The binder covers a largely hydrophobic, mostly helical surface of a bacterial CHAT domain-containing protein, where leucines and tryptophans lie among polar side chains. It is a 94-residue minibinder, and it meets this surface chiefly through its fourth helix. All structures and binding changes described here are computational predictions rather than experimental observations.

Target sequence: MRWIGCNKASSHGTRSLRPSDPPRALVLEGNLDPELHSERSEEHLLRTWFDSQGILLAYKNVHSLEDLPILAKRIRANRPPFIHISCHGGHDDSGRPYIFFAPSSARRERIYLDDNRTVEVFRDAFEGMPVLFSACLLGKYRQQIERLRHEAGLGPVAAFTREVRDSETMLFELLLYQGVLANGWTFRTAVGNVCEALKCLRVRGGRGKAQRMARVF

Starting binder: MSREELKKIFEKIADNKGNIKKVIKEGEIFRDALKEEGLTEFYEEVDKIIKKLKKKNTSKDMRFVLIVILLFIVFFVKEYVDDEEALRKYQKVE

Predicted starting complex, target first:
């Protein structure tokens, strides 16, 4: 059974998934700030686009590391072609990378990529799955991401290697979904092709301006 | 440029993704309309896409991504055609 076919109307009742059901993407949304984001207009644009393409896009809010095991059963039932985690990235004073959800929390929970608990949660929820970390700069931490991938048994992992604007991430993610869900590319191929296309379209001026926006591990 | 004109351009490109000559023709119509409206950065991005699509050695995979980017730009401009302030703002960000 494909993981595709759940729709937003699931609150109206459950329907059985069929092999012919349209492709589905699942976004684990953990960086939404409803007070400070212009995300409503961009979210509307993205939804309207995917509706026109026959791609079902579902969002699940994530507020903590502990939310991921709760979603694991639903993730397995939906079997999206990759896991998309929208979150914030950072590093502490010793340079250890972490992610966090719920940006308005006065007391941020730092989820260190190299913590045993993080590895256990990711293994339980996402083993075998490709993962996109939609967070700035996280892709600079090759050692920690490769360790997480290996120890949790994940598929390919992608993350942004620089600060990215919201419009850049939206375009990257739209193209990634189109490549994987509409054109049948593997996650690794799609990330590579999208990065190459976006790099080729950038203005080449000054040193370093043409760097790839994301890395796949 | 009108919403109806942009919708027609989008549909012609989307319905003819396998016909690179028609995609380029519609892309050039869109590019020229962007110039008339003074949307210079969108014009330049679309022109780059068209030039890449014209190259003999552009792979099928690259062509697919470029056409989707072109479609998205048409779609984006269409969705904001009645909001010139938003178009100008996004042009600067792109």
């Amino acid at each position: 059974m494909r993981w595709i076919g759940c729709n937003k109307a699931s609150s109206h009742g459950t329907r059985s998934l069929r092999p012919s059901d349209p492709p589905r993407a699942l976004v684990l949304e953990g960086n939404l700030d409803p007070e400070l984001h212009s995300e409503r207009s961009e979210e509307h644009l993205l939804r309207t686009w995917f509706d026109s393409q026959g791609i079902l896009l579902a969002y699940k809010n994530v507020h903590s590391l502990e939310d991921l095991p709760i979603l694991a059963k639903r993730i397995r039932a939906n079997r999206p072609p990759f896991i998309h985690i929208s979150c914030h990235g950072g590093h502490d004073d010793s340079g250890r990378p972490y992610i966090f959800f719920a940006p308005s929390s006065a007391r941020r929970e730092r989820i260190y990529l190299d913590d045993n608990r993080t590895v256990e949660v990711f293994r339980d929820a996402f083993e075998g799955m490709p993962v996109l970390f939609s967070a700035c700069l996280l892709g600079k931490y090759r050692q920690q991401i490769e360790r997480l991938r290996h120890e949790a048994g994940l598929g390919p992992v992608a993350a942004f290697t620089r600060e990215v604007r919201d419009s850049e991430t939206m375009l990257f993610e739209l193209l990634l979904y189109q490549g994987v869900l509409a054109n049948g590319w593997t996650f690794r191929t799609a990330v590579g092709n999208v990065c190459e296309a976006l790099k080729c379209l950038r203005v080449r001026g000054g040193r370093g301006k043409a760097q790839r926006m994301a890395r796949v591990f | 440029m009108s919403r109806e004109e942009l919708k027609k351009i989008f549909e012609k490109i989307a319905d003819n993704k396998g016909n690179i000559k028609k995609v380029i023709k519609e892309g050039e119509i869109f590019r020229d309309a962007l110039k008339e409206e003074g949307l210079t950065e969108f014009y330049e991005e679309v022109d780059k896409i068209i030039k890449k699509l014209k190259k003999k050695n552009t792979s099928k995979d690259m062509r697919f991504v470029l056409i989707v980017i072109l479609l998205f730009i048409v779609f984006f401009v269409k969705e904001y055609v009645d909001d010139e302030e938003a178009l100008r703002k996004y042009q600067k960000v792109e």

Each mutant is compared with the baseline, the best design up to that point.

The first swap is Asp61→Asn. The binder's Asp61, on the fourth helix, rests against the target's Trp185 and hydrogen-bonds to its Asn193. Computed against the baseline, the swap is negative for binding. Asn61 still touches both residues, but the hydrogen bond is gone, as is the packing of binder Lys48 against target Leu201. An amide may be a poorer acceptor here than the carboxylate.

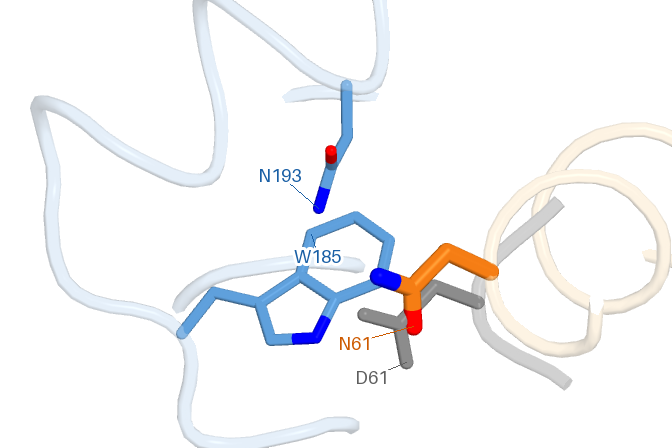
Asp61→Asn beside target Trp185 and Asn193, with the old side chain in gray, the new one in orange and target residues in blue. Dashes in these pictures mark polar contacts in a single prediction; the description keeps to bonds found in a majority of the models.

Phe75→Ile replaces a ring on the same helix that lies across the target's Leu45, Thr48 and Trp49. One would expect this mutant to bind much more weakly than the baseline. It yields no reliable bound structure, so its contacts are unknown. Isoleucine is also hydrophobic, which suggests that the patch needs the reach and flat face of the ring.

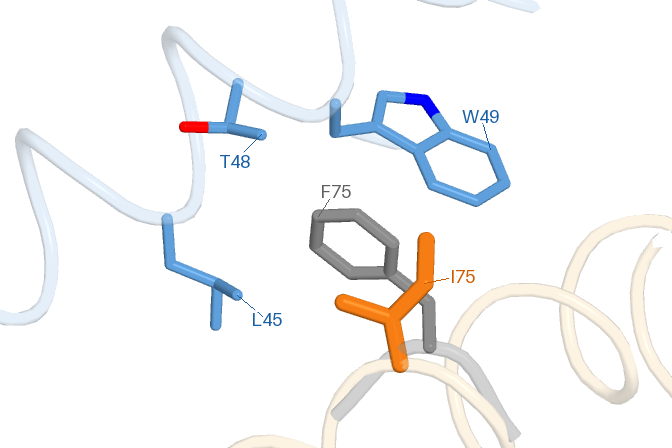
Phe75→Ile overlaid on the baseline pose, with target Leu45, Thr48 and Trp49.

Phe72→Trp is paired with Phe75→Asn. The binder's Phe72 sits among target Leu45, Trp49, Met170, Leu171 and Leu174, next to the patch under Phe75. Should both swaps be adopted, the target is predicted to be held far more weakly. No dependable pose emerges. Tryptophan could crowd the pocket and asparagine could leave a hydrophobic surface poorly covered, but their effects cannot be separated.

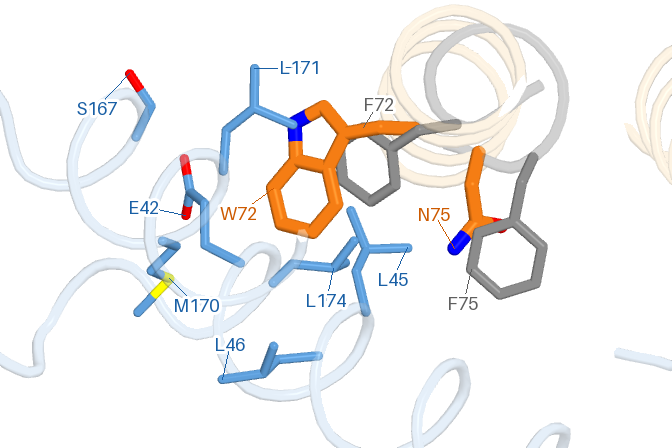
Phe72→Trp and Phe75→Asn, with target residues including Leu45, Met170, Leu171 and Leu174.

The next mutant combines Phe10→Ile and Tyr90→Arg. Phe10, on the binder's first helix, contacts target Trp49, while Tyr90, on the fifth, only grazes target Ser41 and Glu42. According to the prediction, it binds far worse than the baseline. Its placement is too uncertain to interpret, and either the lost aromatic contact or the added charge might be responsible.

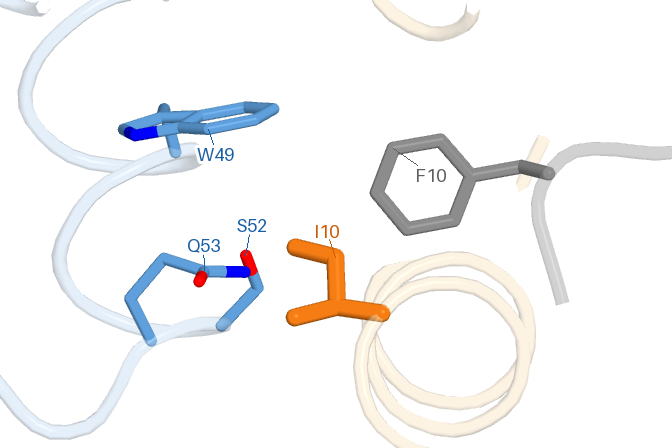
Phe10→Ile overlaid on the baseline pose, with target Trp49, Ser52 and Gln53.

Phe76→Tyr comes with Val93→Ala. The binder's Phe76 leans on target Leu45, and Val93, near the end of the chain, touches target Arg165 and forms a backbone hydrogen bond with it. The computed effect on binding is strongly negative. Without a trustworthy pose, there are no contacts to distinguish the added hydroxyl from the shortened side chain as the cause.

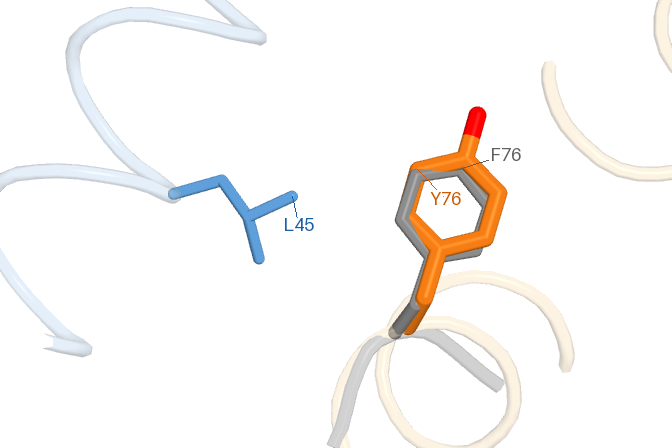
Phe76→Tyr overlaid on the baseline pose, with target Leu45.

Asp61→Glu and Phe76→Met together lengthen the acid that bonds to target Asn193 and remove the ring beside target Leu45. This mutant is expected to bind much more weakly than the baseline. Again the complex cannot be modelled with confidence. Both swaps keep the broad chemical class, so shape or flexibility may matter at one or both sites.

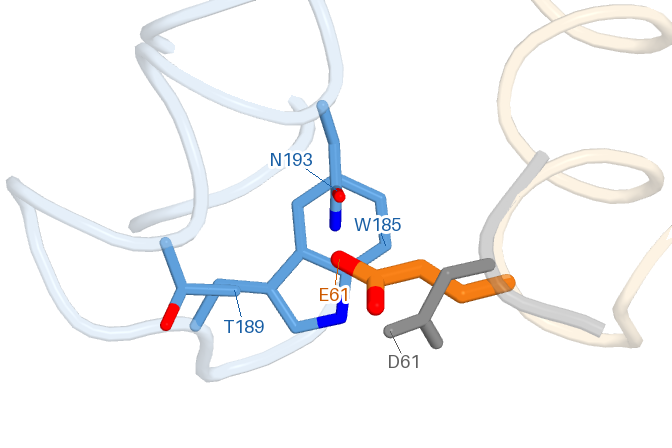
Asp61→Glu overlaid on the baseline pose, with target Trp185, Thr189 and Asn193.

Val65→Leu alters a fourth-helix residue surrounded by the target's Leu175, Trp185, Asn193 and Ala197. With this swap adopted, the target is predicted to be held more tightly. Leu65 keeps those neighbours and also reaches target Val194. It probably fills hydrophobic space that valine leaves open, and leucine is generally better suited to a helix. This mutant becomes the baseline.

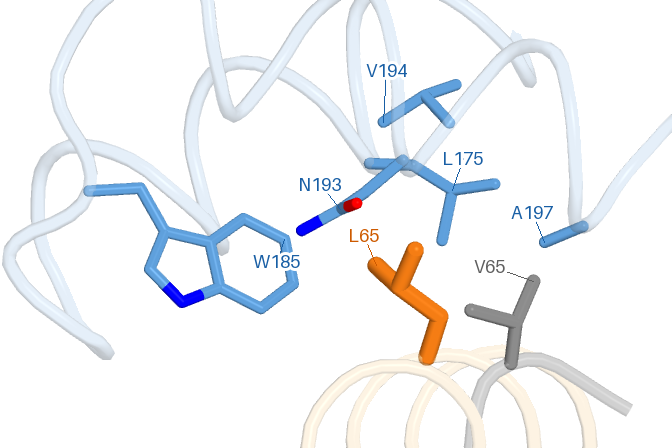
Val65→Leu among target Leu175, Trp185, Asn193, Val194 and Ala197.

Leu71→Met and Glu94→Phe follow. The binder's Leu71, on the fourth helix, touches target Ile4, whereas its terminal Glu94 has no lasting contact with the target. The prediction has this mutant binding better than the baseline. Met71 now lies against target Trp49, and Phe94 meets target Leu171 while forming a backbone hydrogen bond with target Arg202. Binder Phe10 gives up a contact with target Met1. Either swap could help by covering more hydrophobic surface, and neither can be credited alone. Both join Leu65 in the new baseline.

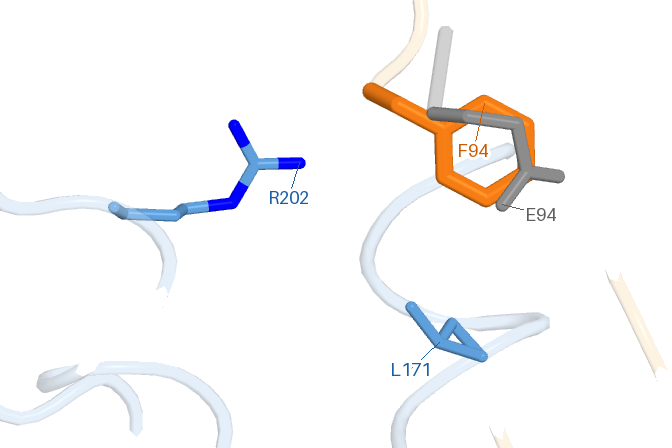
Glu94→Phe with target Leu171 and Arg202.

Leu65→Trp enlarges the side chain lying among target Leu175, Trp185, Asn193, Val194 and Ala197. Computed against the baseline, it is strongly negative for binding. Trp65 gains target Gly179 and loses Asn193, and the whole binder shifts. Binder Met62 leaves target Glu196 and Ala197, and binder Phe64 leaves target Trp185; new contacts with target Trp3 and Arg40 apparently do not compensate. The pocket seems to have room for leucine but not for an indole ring.

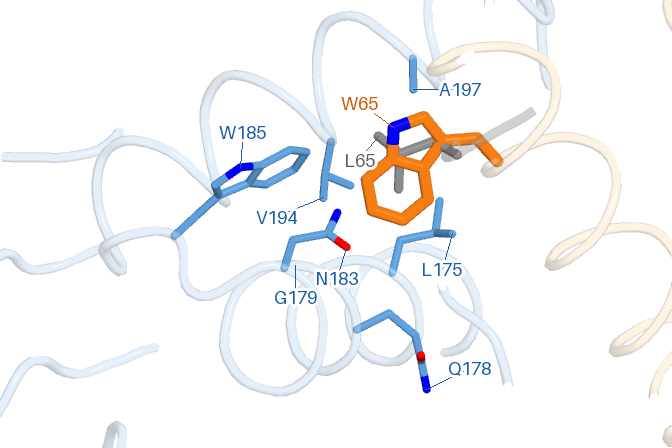
Leu65→Trp with target residues including Leu175, Gly179, Trp185, Val194 and Ala197.

Phe10→Tyr is combined with Asp61→Val. In the present baseline, binder Phe10 contacts target Trp49, and Asp61 touches target Trp185 without its earlier hydrogen bond. One would expect far weaker binding from this mutant. Yet Tyr10 retains Trp49 and adds hydrogen bonds to target Ser52 and Gln53, while Val61 touches both Trp185 and Asn193. These contacts do not explain the decline.

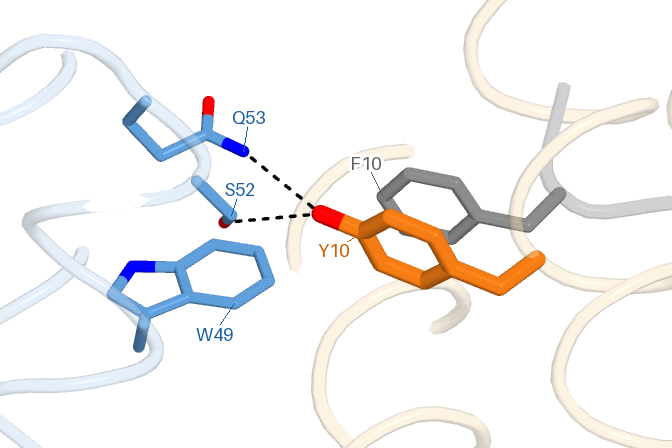
Phe10→Tyr with target Trp49, Ser52 and Gln53.

Phe75→Val and Glu79→Ile change neighbouring turns of the fourth helix. Both original residues touch target Leu45, and Phe75 also covers target Thr48 and Trp49. Were these swaps adopted, the predicted hold on the target would be much weaker. Val75 reaches only Trp49 and Ile79 only Thr48, so both abandon Leu45. Binder Phe94 also loses target Leu171, although contacts appear elsewhere with target Trp3 and Trp49. As with Phe75→Ile, a short, branched side chain may cover this patch poorly, but the second swap could contribute.

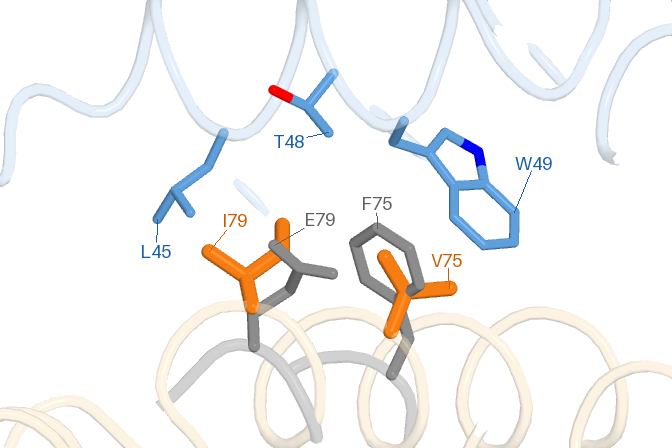
Phe75→Val and Glu79→Ile with target Leu45, Thr48 and Trp49.

Glu45→Gln neutralizes a residue on the binder's third helix that just brushes target Leu201. According to the prediction, the mutant binds about as well as the baseline, which is retained. Gln45 makes only marginal contact with target Arg204, and binder Lys48 comes near the similarly charged target Arg202. The position is probably too peripheral for this modest change to matter.

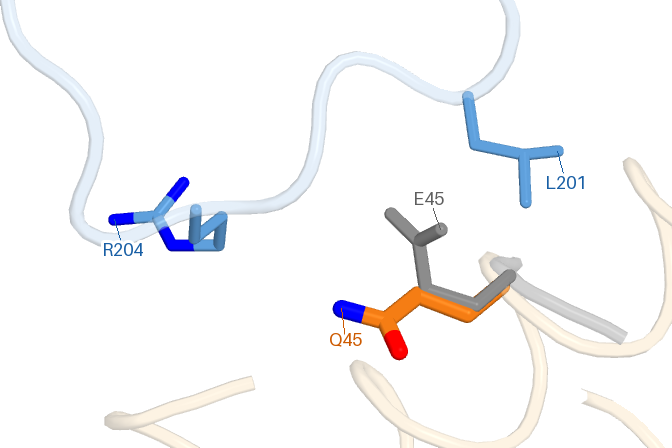
Glu45→Gln near target Leu201 and Arg204.

Phe75→Tyr and Phe94→Arg alter the ring over target Leu45, Thr48 and Trp49 and the terminal residue that engages target Leu171 and Arg202. The pair is computed to be negative for binding. Tyr75 keeps the same neighbours, but the pose shifts and Arg94 occupies a different site. There it forms salt bridges with target Glu42 and Asp166 and hydrogen bonds with residues including Ser134 and Thr169, while approaching the positive Arg40. Binder Lys52 gains target Cys200 and Leu201, but binder Met71, Phe72 and Phe76 lose target Trp49, Met170 and Leu45, respectively. The new polar network may not repay the disturbed hydrophobic packing.

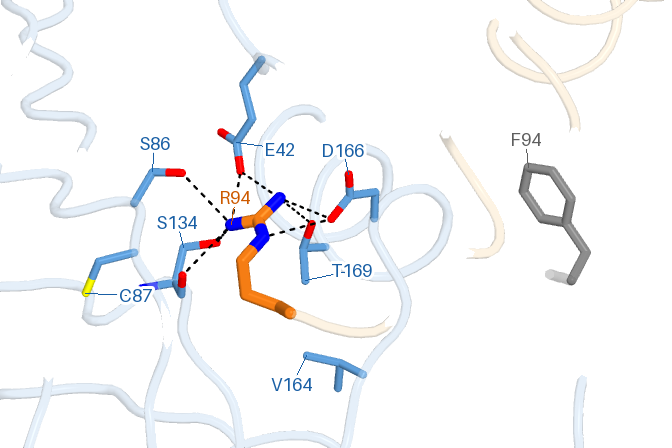
Phe94→Arg with the old binder overlaid on the new pose, showing target residues including Glu42, Ser134, Asp166 and Thr169.

Phe10→Leu and Asp61→Thr revisit the binder's contacts with target Trp49 and Trp185, respectively. This mutant would be expected to bind more weakly than the baseline. Leu10 has no persistent contact with the target, while Thr61 touches Trp185 and Asn193. Losing the ring against Trp49 is a plausible cause, although the swaps are not tested separately.

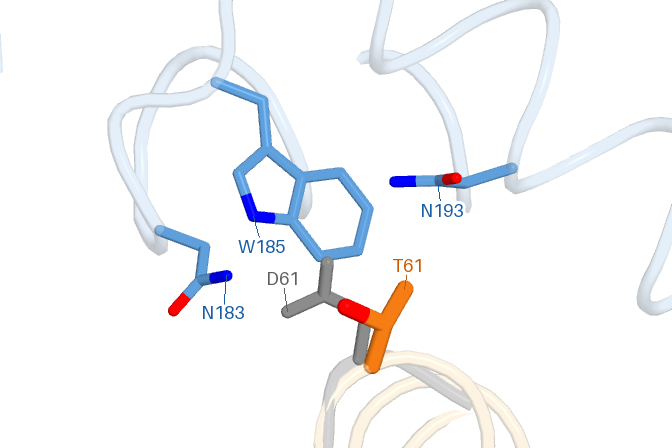
Asp61→Thr with target Asn183, Trp185 and Asn193.

Phe76→Tyr returns, this time with Phe94→Met. Binder Phe76 contacts target Leu45, while Phe94 lies against target Leu171 and bonds through its backbone to target Arg202. Should both be adopted, the target is predicted to be held about equally tightly, so the baseline stands. Tyr76 and Met94 preserve the leucine contacts, but the hydrogen bond disappears. Binder Lys52 and Tyr80 pick up target Cys200 and Leu45, respectively. Tyrosine thus appears tolerable here, and the earlier loss with it may reflect Val93→Ala or the different baseline.

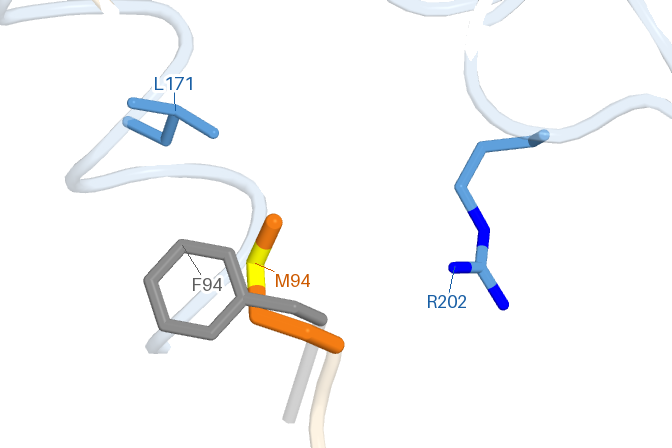
Phe94→Met with target Leu171 and Arg202.

Phe10→Asp and Asp61→Lys put an acid in place of the ring beside target Trp49 and reverse the charge beside target Trp185. The mutant is predicted to bind worse than the baseline. The pose shifts, and Asp10 makes no stable contact, although Lys61 touches Trp185 and hydrogen-bonds to target Asn193. The missing contact with Trp49 may again be costly, but the charge reversal cannot be excluded.

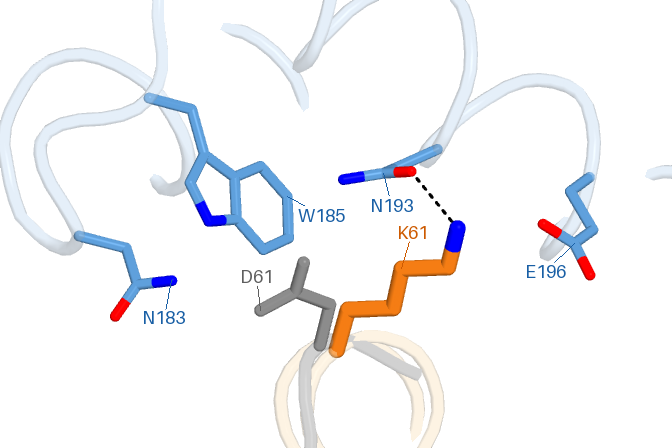
Asp61→Lys with target Asn183, Trp185, Asn193 and Glu196.

Asp61→Asn is also tried on the present baseline, where the binder's aspartate touches only target Trp185. Computed in this setting, it is essentially flat for binding, and the baseline is kept. Asn61 retains Trp185; binder Val93 gains a backbone hydrogen bond to target Ser167, and binder Phe94 loses target Leu171. The contrast with the first mutant may arise because Asp61 no longer has a hydrogen bond to lose.

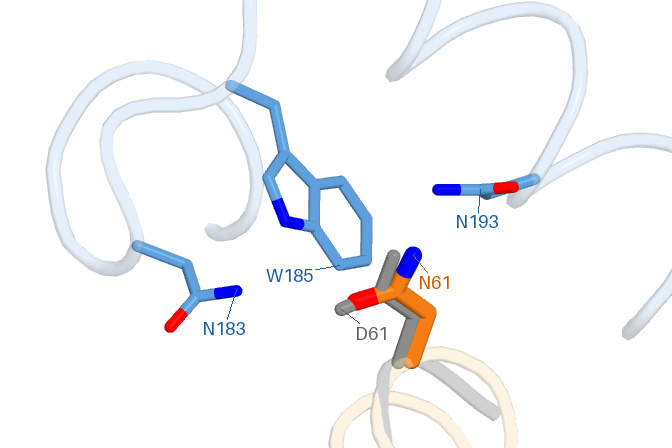
Asp61→Asn with target Asn183, Trp185 and Asn193.

The best design overall carries Val65→Leu, Leu71→Met and Glu94→Phe. Its interface is modelled with confidence, and it is predicted to bind far better than the starting binder.

Final binder: MSREELKKIFEKIADNKGNIKKVIKEGEIFRDALKEEGLTEFYEEVDKIIKKLKKKNTSKDMRFLLIVILMFIVFFVKEYVDDEEALRKYQKVF

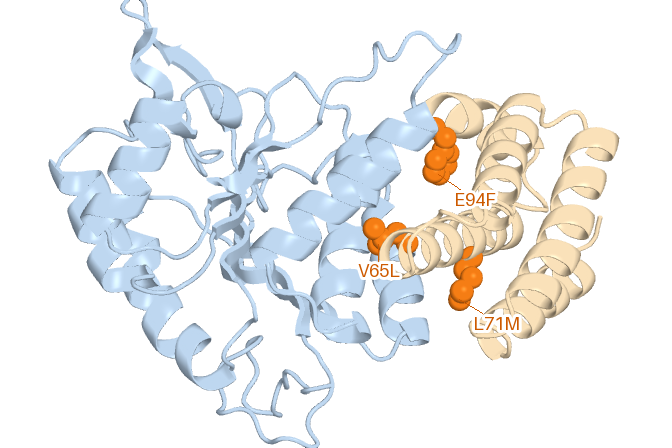
The final complex, with the target in pale blue, the binder in pale orange and the side chains that differ from the start as orange spheres.

For this target, the predictions favor a helix with a continuous, closely fitted hydrophobic face. At one end, binder position 65 calls for a medium-sized aliphatic residue among target Leu175, Trp185 and Val194, with leucine preferred to both valine and tryptophan. Binder Met62, Phe64, Leu66, Val68 and Ile69 support this region, though they are never varied. At the other end, the predictions favor keeping Phe75 over target Leu45, Thr48 and Trp49. Binder Phe72 and Phe10 are also best retained, on the weaker evidence of paired swaps. Met71 against target Trp49 and Phe94 against target Leu171 are favored as a pair, while Tyr76 with Met94 is tolerated. Binder position 45 accepts glutamate or glutamine, and position 61 accepts aspartate or, in the final design, asparagine.

The predictions argue against overfilling the pocket at binder position 65, placing short, branched side chains at position 75, and gaining polar contacts at the expense of the hydrophobic face.